# Reading an antibody interface on a Rieske domain, swap by swap

The target is a Rieske domain-containing protein from Alcanivoracaceae, possibly a single domain of a larger chain. The site on it spans strands, loops and a short helical stretch, mixing hydrophobic and polar side chains.

Target sequence: MTRGAFLFQRLLRLDQLHDGLKARFRLGRHELLLVCVGTEVFILDARCPHAGADLGRGSLSGYQLRCPGHGQTFDVRAGGRAGQPARYPVVYDGQWLGVEL

The binder is an antibody Fv with heavy (HC) and light (LC) chains, starting from: VH: QVQLVQSGAEVKKPGSSVKVSCKASGGSPKFIYINWVRQAPGQGLEWMGGILISVGIPNYAQKFQGRVTITADKSTSTAYMELSSLRSEDTAVYYCARPGRRPSPSHSGMHVWGQGTTVTVSS VL: QSVLTQPPSASGTPGQRVTISCSGSSSNIGLFGVNWYQQLPGTAPKLLIYDNNIRPSGVPDRFSGSKSGTSASLAISGLQSEDEADYYCAAPDDSLDAYVFGGGIKLTVL

Here is the predicted structure of the unmutated complex.
């Protein structure tokens, strides 16, 4: 298995997931925010696309993530669309959840 | 409080299979990772594998790869462990167990345990 | 045998302090928090300590845990007769992609 071909980066073990989880990760130049809503996992850019505020410091209510800088809310399901935080596909490998970067 | 309730005791012949169920109840978190741990008479604890019920992704200890199948039914919050090609050495108590309601990034402990399911393999 | 090594038995007298050891490696105890389980005869294991030194609600403070490098210890102060049980250390193991237990230690209260 060649490490560079897949670029898998671990974030959490599967037994650490719970509804309402909001966790921030730094992987090199990437700052990521993992959020759990119900049984769904979303991995987003942790920086607000508007002014770069740390969305990890924002509040999460249902699917609505509030930017602490300007109070604007983002629906995490819309991540990756224009004007939204970038979204990363969730990857599962063994007992780990992560991203391919 | 979350509880794990397992299916009843089984008596099996060598070469057959057994399937043990583990139902999570008590109005619990939506993400439920169920571990399977067995204990042969007079022996220690042995992790067999686990599954994230919400996604249905199983994990297996290498020793059991190929003989154990772990599955889940998300709608009933139930995990299943099936062990095939049974031998007398598979006689054990089989437990399911899970983390607490709010695990942390460093927390991996099994906070809630099922009552155990005794499987006896004899000819 | 077991990925984590524990002595097979230990003993103490009521009121004394007993320390139970667990030896692992850089792929388990060196990377992850250590959990301790107590098992009374005929019962399911009970989580006694998690993440090296944290007691779940309901566990008396006479139970304490610690970790140094790839080794962990469970200390029981004010030993009581009901502490007679099997004790298991446990942790994830990154090289095995598994959860691993020690072989267990039978504690006798004399």
């Amino acid at each position: 298995m060649t490490r560079g071909a897949f670029l898998f980066q671990r974030l959490l073990r599967l037994d650490q997931l719970h509804d309402g989880l909001k966790a921030r990760f730094r992987l090199g130049r990437h700052e990521l925010l993992l959020v759990c809503v119900g049984t769904e996992v979303f991995i987003l850019d942790a920086r607000c696309p508007h002014a770069g505020a740390d969305l990890g410091r924002g509040s999460l209510s249902g699917y609505q993530l509030r930017c602490p800088g300007h109070g604007q809310t983002f629906d995490v399901r819309a991540g990756g669309r224009a004007g939204q935080p970038a979204r990363y596909p969730v990857v599962y490998d063994g007992q780990w959840l992560g991203v391919e970067l | 409080q979350v509880q794990l309730v397992q299916s009843g005791a089984e008596v099996k012949k060598p070469g057959s299979s057994v399937k043990v169920s583990c139902k999570a109840s008590g109005g619990s978190p939506k993400f439920i990772y169920i571990n399977w741990v067995r204990q042969a008479p007079g022996q220690g604890l042995e992790w067999m594998g686990g599954i994230l019920i919400s996604v249905g992704i199983p994990n297996y200890a290498q020793k059991f790869q190929g003989r154990v199948t772990i599955t889940a039914d998300k709608s009933t919050s139930t995990a299943y462990m099936e062990l095939s090609s049974l031998r007398s050495e598979d006689t054990a108590v089989y437990y399911c167990a899970r983390p607490g309601r709010r695990p942390s990034p460093s927390h991996s402990g099994m906070h809630v345990w099922g009552q155990g399911t005794t499987v006896t393999v004899s000819s | 045998q077991s990925v984590l090594t524990q002595p097979p038995s230990a003993s103490g007298t009521p009121g004394q302090r007993v320390t139970i050891s667990c030896s692992g490696s850089s792929s388990n105890i060196g990377l992850f928090g250590v959990n301790w389980y107590q098992q009374l005869p005929g019962t399911a294991p009970k989580l006694l300590i998690y993440d090296n030194n944290i007691r779940p609600s309901g566990v008396p403070d006479r139970f304490s845990g610690s970790k140094s490098g790839t080794s962990a210890s469970l200390a029981i102060s004010g030993l009581q007769s009901e502490d007679e049980a099997d004790y298991y250390c446990a942790a994830p193991d990154d090289s095995l992609d598994a959860y691993v237990f020690g072989g267990g230690i039978k504690l006798t209260v004399l």

Numbering runs sequentially along each chain and follows no antibody scheme. Binder residues carry an HC or LC label, and unlabelled residues belong to the target. Every structure and every shift in binding here comes from prediction, not measurement.

In the starting model, HC Phe31 nestles among residues including Leu17, Cys36 and Val41, while HC Tyr33 and HC Leu52 cover Leu14. CDR-H3 runs past Gln16 and His18, and the LC meets Arg10, Arg13, Gln95 and Trp96. Each trial modifies the best design so far, the incumbent, and is judged against it.

## Trial 1: HC serine 106 to glutamine

This CDR-H3 swap is predicted to leave binding about the same. The serine only grazes Gln16, and the longer glutamine finds no lasting partner, suggesting a peripheral position. The starting design remains the incumbent.

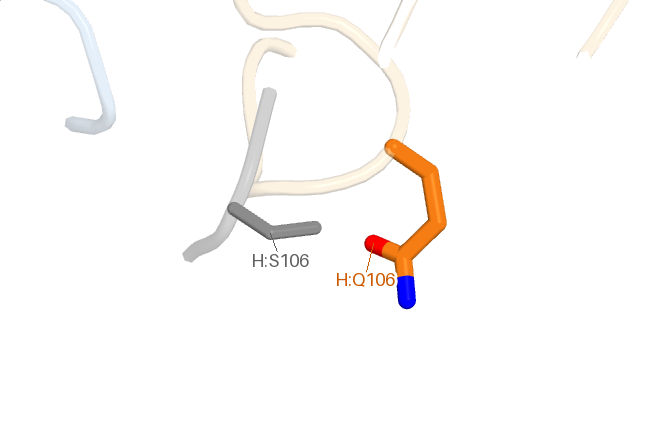
HC serine 106 (gray) to glutamine (orange), with the old binder laid onto the new pose and no target residue (blue in other close-ups) near enough to draw. Each close-up shows one of several predicted models, with close polar atoms joined by dashes; the text goes by what most predictions agree on, which may be fewer bonds.

## Trial 2: HC proline 103 to glutamine, LC aspartate 97 to asparagine

The pair is predicted to weaken binding. In CDR-H3, HC Pro103 rests against Gln16 and His18, whereas glutamine merely brushes His18. In CDR-L3, LC Asn97 loses the aspartate's backbone hydrogen bond to Gln95. Either loss could matter, and both swaps are dropped.

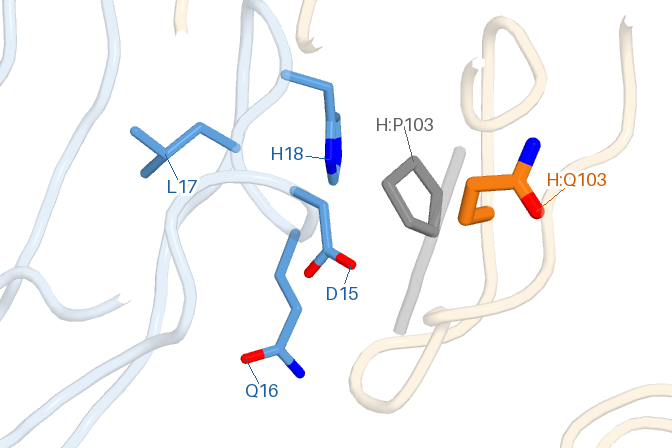
HC proline 103 to glutamine, beside target Asp15, Gln16, Leu17 and His18.

## Trial 3: HC valine 55 to alanine, LC phenylalanine 32 to leucine

Predicted binding holds steady. Alanine in CDR-H2 gives up most of the valine's contact with Tyr92, while leucine in CDR-L1 takes over the ring's contact with Trp96. Smaller hydrophobic side chains seem tolerable in this combination, but the incumbent stays.

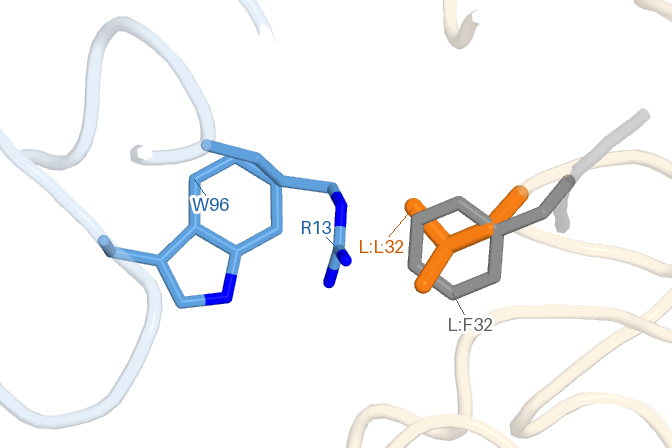
LC phenylalanine 32 to leucine, with target Arg13 and Trp96.

## Trial 4: HC leucine 52 to lysine, HC proline 103 to tyrosine

Together these swaps are predicted to destabilize the complex severely. The variant cannot be placed reliably, so its contacts are unknown. Lysine would bring a charge to where the CDR-H2 leucine meets hydrophobic Leu14, and tyrosine would replace a compact, rigid proline beside Gln16 and His18. Either could be responsible, and neither is kept.

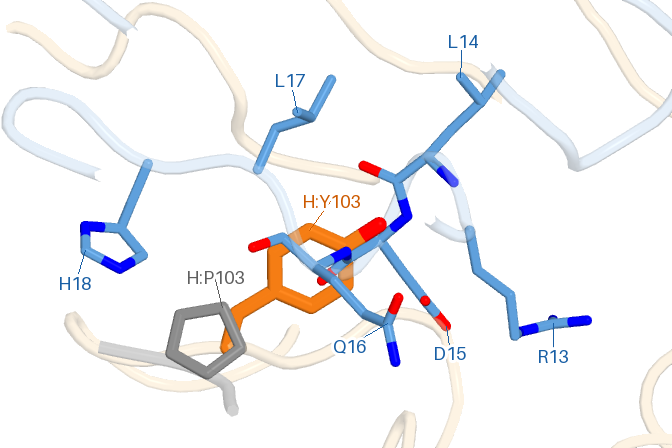
HC proline 103 to tyrosine, laid onto the earlier design's pose near target Arg13 through His18.

## Trial 5: HC asparagine 59 to tyrosine

This swap is predicted to make little difference. The CDR-H2 asparagine hydrogen-bonds to the Gly94 backbone and touches Gln95. Tyrosine lies against both without that bond, perhaps trading a polar contact for surface coverage. The incumbent stands.

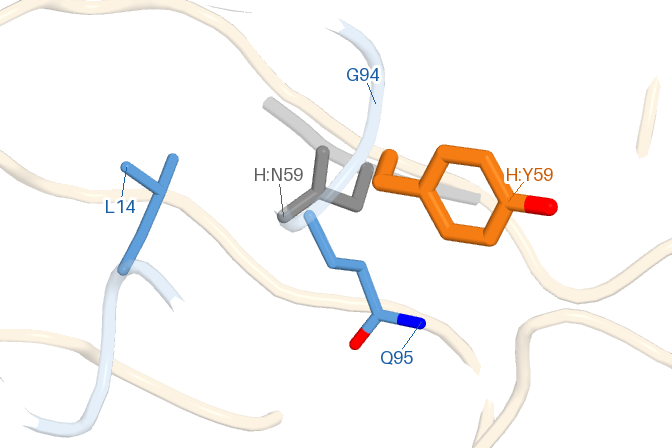
HC asparagine 59 to tyrosine, with target Leu14, Gly94 and Gln95.

## Trial 6: HC valine 55 to leucine

The complex is predicted to be about as stable as before. Leucine leans on Tyr92 just as valine does. Alongside the earlier alanine, this suggests a position fairly indifferent to size, and valine is retained.

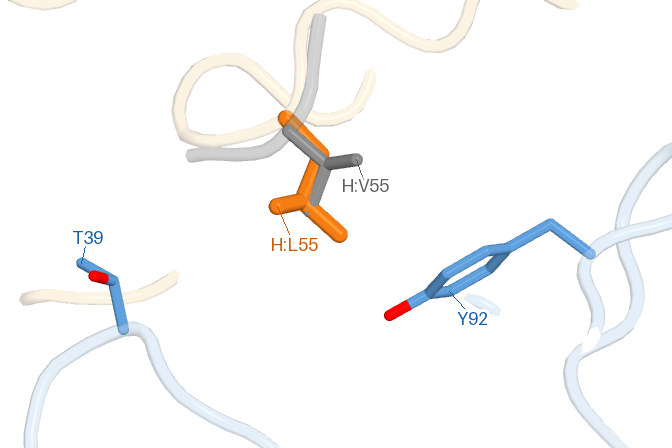
HC valine 55 to leucine, near target Thr39 and Tyr92.

## Trial 7: HC tyrosine 33 to arginine

This CDR-H1 swap is predicted to diminish binding sharply. Tyrosine lies across Leu14 and Asp15, but the arginine variant yields no trustworthy pose. Although arginine might look like a natural partner for Asp15, a flexible, charged chain probably cannot replace a ring against Leu14. The tyrosine stays.

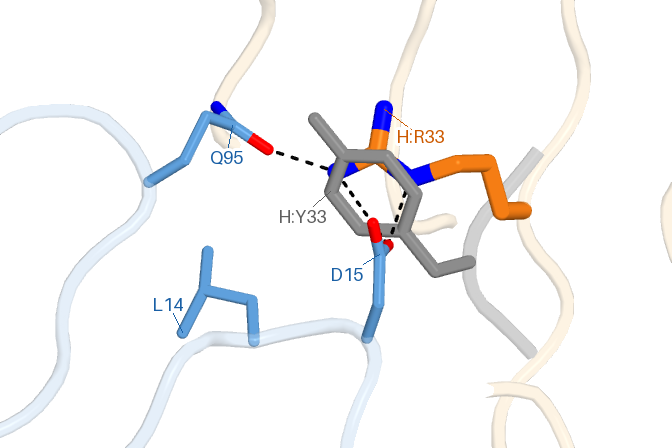
HC tyrosine 33 to arginine, with target Leu14, Asp15 and Gln95.

## Trial 8: HC proline 105 to arginine

No real change in binding is predicted. In CDR-H3, arginine preserves the backbone hydrogen bond to Gln16 and gives up the proline's contact with Leu12. It instead reaches Phe25 and hydrogen-bonds to the Arg24 backbone. The exchange appears even, so the incumbent continues.

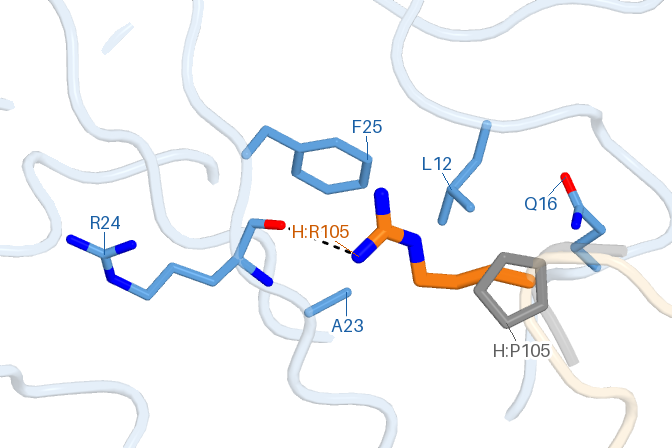
HC proline 105 to arginine, among target Leu12, Gln16, Arg24 and Phe25.

## Trial 9: HC serine 54 to arginine, LC phenylalanine 32 to leucine

This combination is predicted to destabilize the complex. The CDR-H2 arginine still meets Thr39 and the leucine still meets Trp96, but HC Pro103 and HC Ser104 lose their hold on Gln16. Since the leucine was tolerated in trial 3, suspicion falls on the arginine, though it is not tested alone. Both are discarded.

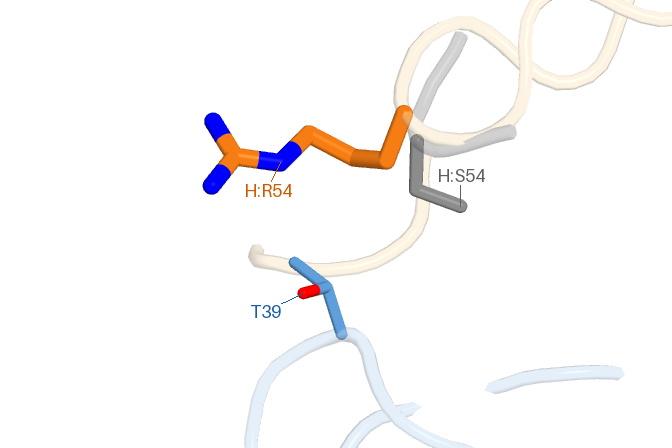
HC serine 54 to arginine, beside target Thr39.

## Trial 10: HC arginine 102 to tyrosine, HC proline 103 to alanine

These neighbouring swaps are predicted to weaken binding. Both original residues press on His18, and the proline also covers Gln16. Afterwards, tyrosine only skims His18 and alanine makes no stable contact. CDR-H3 seems to loosen its grip, and the incumbent is unchanged.

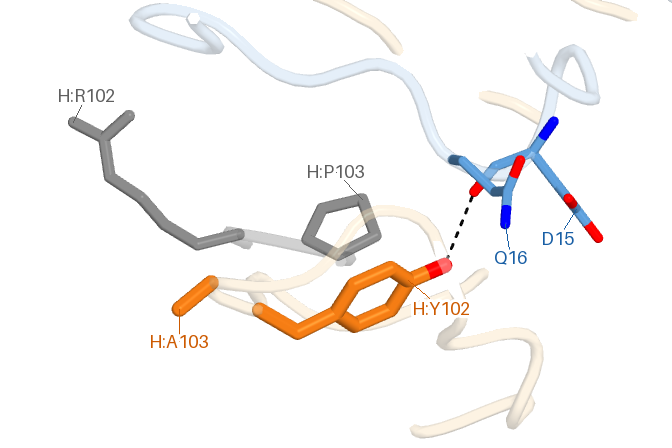
HC arginine 102 to tyrosine and HC proline 103 to alanine, with the old binder laid onto the new pose near target Asp15 and Gln16.

## Trial 11: HC serine 104 to glutamine

Binding is predicted to stay level. The serine's backbone hydrogen bond to Gln16 gives way to a faint touch, which suggests that this CDR-H3 bond is dispensable. The swap is not adopted.

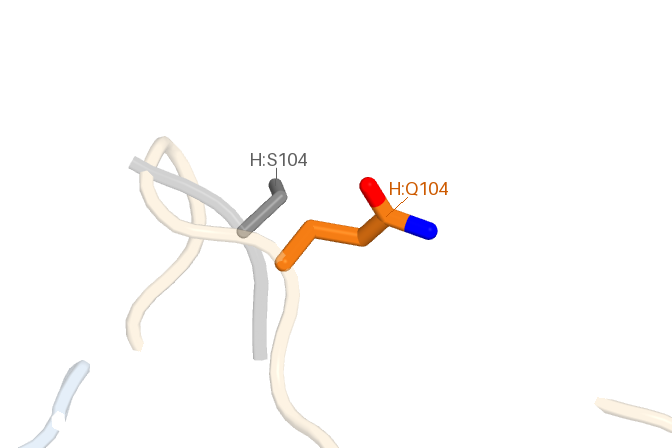
HC serine 104 to glutamine, with no target residue close enough to draw.

## Trial 12: HC lysine 30 to tyrosine, HC histidine 107 to aspartate

The pair is predicted to strengthen binding. In CDR-H1, tyrosine keeps the lysine's contacts with Asp19, Gly38 and Thr39 but forfeits its salt bridge to Asp19. In CDR-H3, the histidine hardly reaches Gln16, and aspartate has no steady partner.

The contacts do not explain the gain, and neither swap can take sole credit. Exposed salt bridges often contribute little because water competes for both charges, which may be why this one can go. The variant becomes the incumbent.

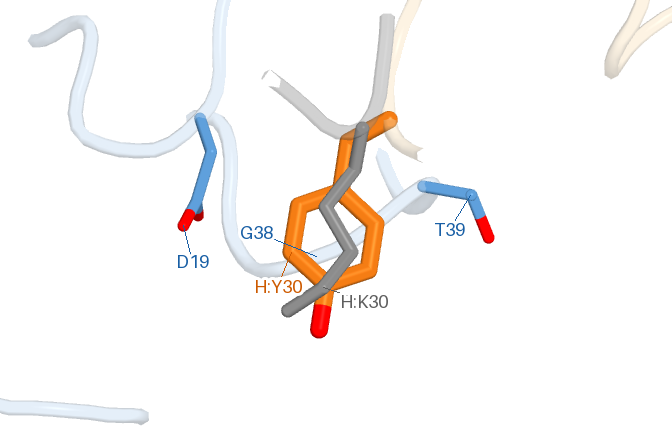
HC lysine 30 to tyrosine, with target Asp19, Gly38 and Thr39.

## Trial 13: HC arginine 101 to aspartate, LC tyrosine 99 to phenylalanine

These swaps are predicted to boost binding. HC residue 101, in CDR-H3, only grazes His18 before and after. In CDR-L3, the tyrosine scarcely meets Gln95, whereas phenylalanine settles against Arg13.

Removing the hydroxyl may let the ring sit better, and the charge reversal may suit an arginine-rich target. The two effects cannot be separated, and both swaps enter the incumbent.

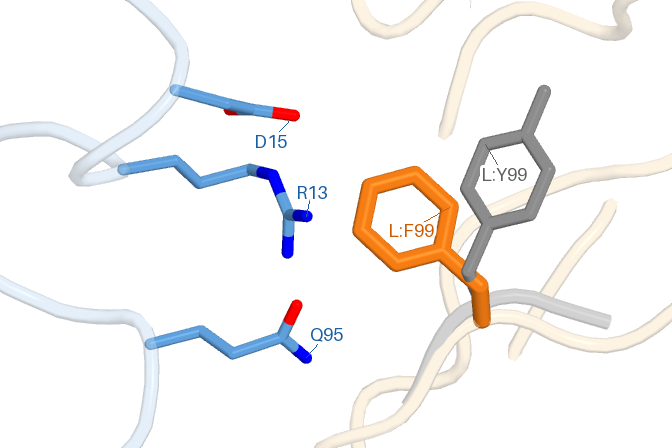
LC tyrosine 99 to phenylalanine, near target Arg13, Asp15 and Gln95.

## Trial 14: HC tyrosine 30 to threonine, HC proline 99 to asparagine

The predicted stability of the complex hardly moves. Threonine touches Asp19, Gly38 and Thr39 as tyrosine does, and the CDR-H3 asparagine keeps the proline's contact with Asp15 while adding a hydrogen bond to its backbone. HC position 30 may not need a ring, although the swaps could be offsetting each other. Neither is carried forward.

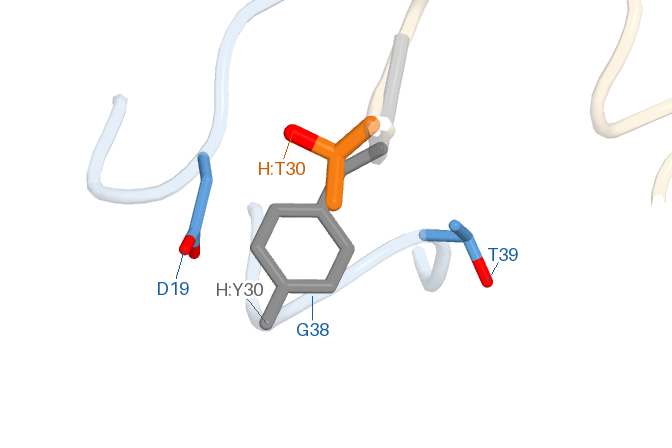
HC tyrosine 30 to threonine, beside target Asp19, Gly38 and Thr39.

## Trial 15: LC aspartate 97 to glutamate

This swap is predicted to leave binding essentially unchanged. Glutamate keeps the charge but loses the backbone hydrogen bond to Gln95, hinting that the loss of this bond alone does not account for trial 2. The incumbent keeps its aspartate.

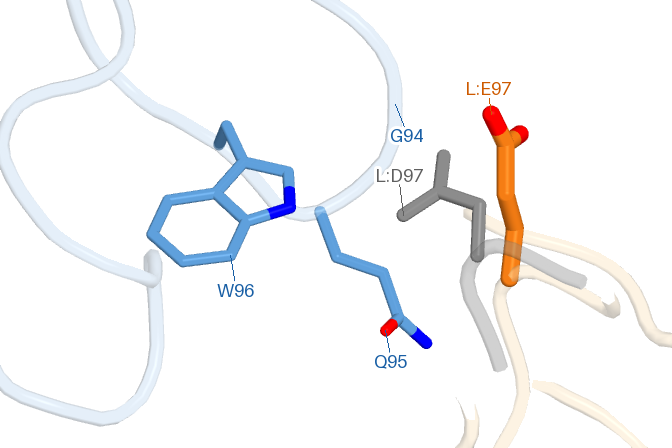
LC aspartate 97 to glutamate, with target Gly94, Gln95 and Trp96.

## Trial 16: LC proline 92 to phenylalanine

This CDR-L3 swap is predicted to stabilize the complex. Proline touches only Arg13, while phenylalanine spans Arg13, Gln95 and Trp96. New hydrogen bonds also link HC Tyr33 to Gln95 and LC Asp97 to Trp96.

An aromatic ring suits the flat guanidinium, amide and indole groups here, and it plausibly fills space that proline leaves open. The gain belongs to this single swap, which joins the incumbent.

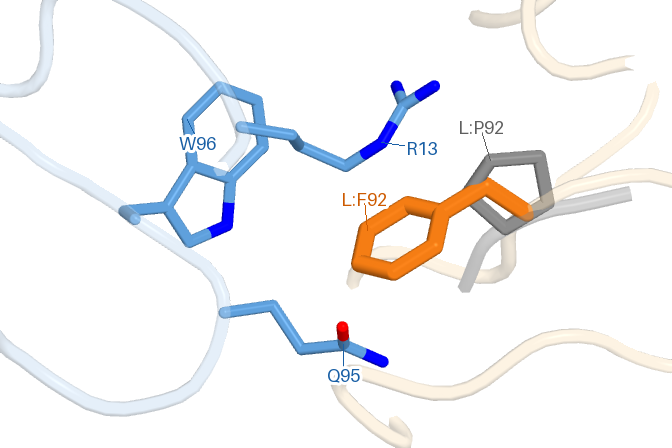
LC proline 92 to phenylalanine, among target Arg13, Gln95 and Trp96.

## Trial 17: HC serine 54 to glutamine

Predicted binding remains much the same. Glutamine rests on Thr39 as serine does, so a longer neutral side chain appears to fit without adding anything. Serine stays.

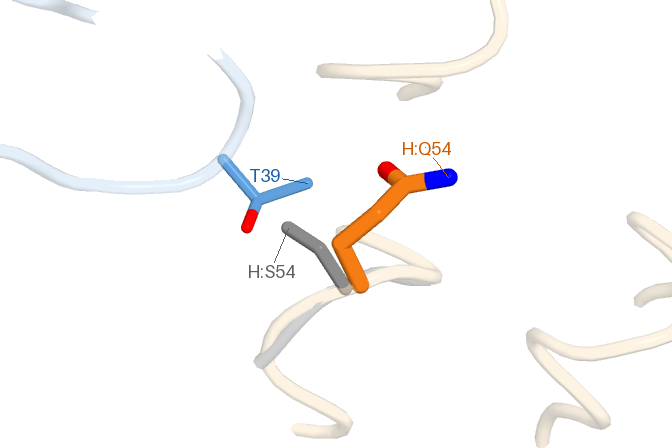
HC serine 54 to glutamine, next to target Thr39.

## The final design

The overall best is the incumbent from trial 16, which is predicted to bind far more strongly than the start. It carries HC lysine 30 to tyrosine, HC arginine 101 to aspartate, HC histidine 107 to aspartate, LC proline 92 to phenylalanine and LC tyrosine 99 to phenylalanine.

Final sequence: VH: QVQLVQSGAEVKKPGSSVKVSCKASGGSPYFIYINWVRQAPGQGLEWMGGILISVGIPNYAQKFQGRVTITADKSTSTAYMELSSLRSEDTAVYYCARPGDRPSPSDSGMHVWGQGTTVTVSS VL: QSVLTQPPSASGTPGQRVTISCSGSSSNIGLFGVNWYQQLPGTAPKLLIYDNNIRPSGVPDRFSGSKSGTSASLAISGLQSEDEADYYCAAFDDSLDAFVFGGGIKLTVL

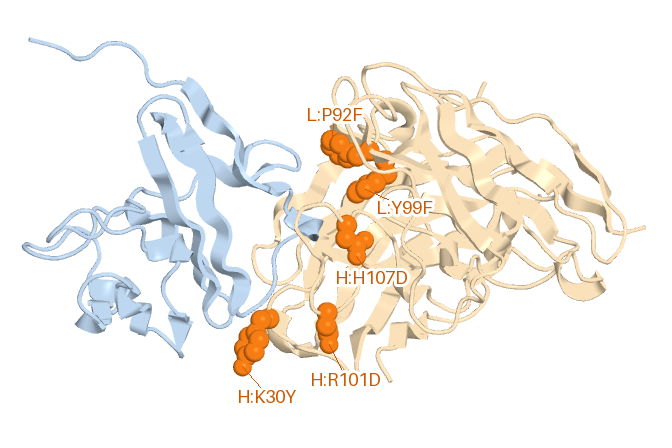
The whole final complex, with the target pale blue, the binder pale orange and side chains that differ from the start as orange spheres.

## What this target wants from a binder

The predictions favor aromatic rings at HC position 33, over Leu14 and Asp15, and at LC position 92, against Arg13, Gln95 and Trp96. HC Phe31 in its largely hydrophobic niche and the salt bridge from LC Asp94 to Arg10 persist in the final model, though neither is tested.

On the weaker evidence of paired swaps, the predictions favor hydrophobic HC Leu52 on Leu14, HC Arg102 and rigid HC Pro103 by His18, and LC Phe99 on Arg13. They also lean toward an uncharged residue at HC position 30 and aspartates at HC positions 101 and 107.

They argue against arginine at HC position 33 and, less certainly, against positive charges at HC positions 52 and 54. Replacing HC Pro103 also looks risky, since every pair that removes it is predicted to weaken binding.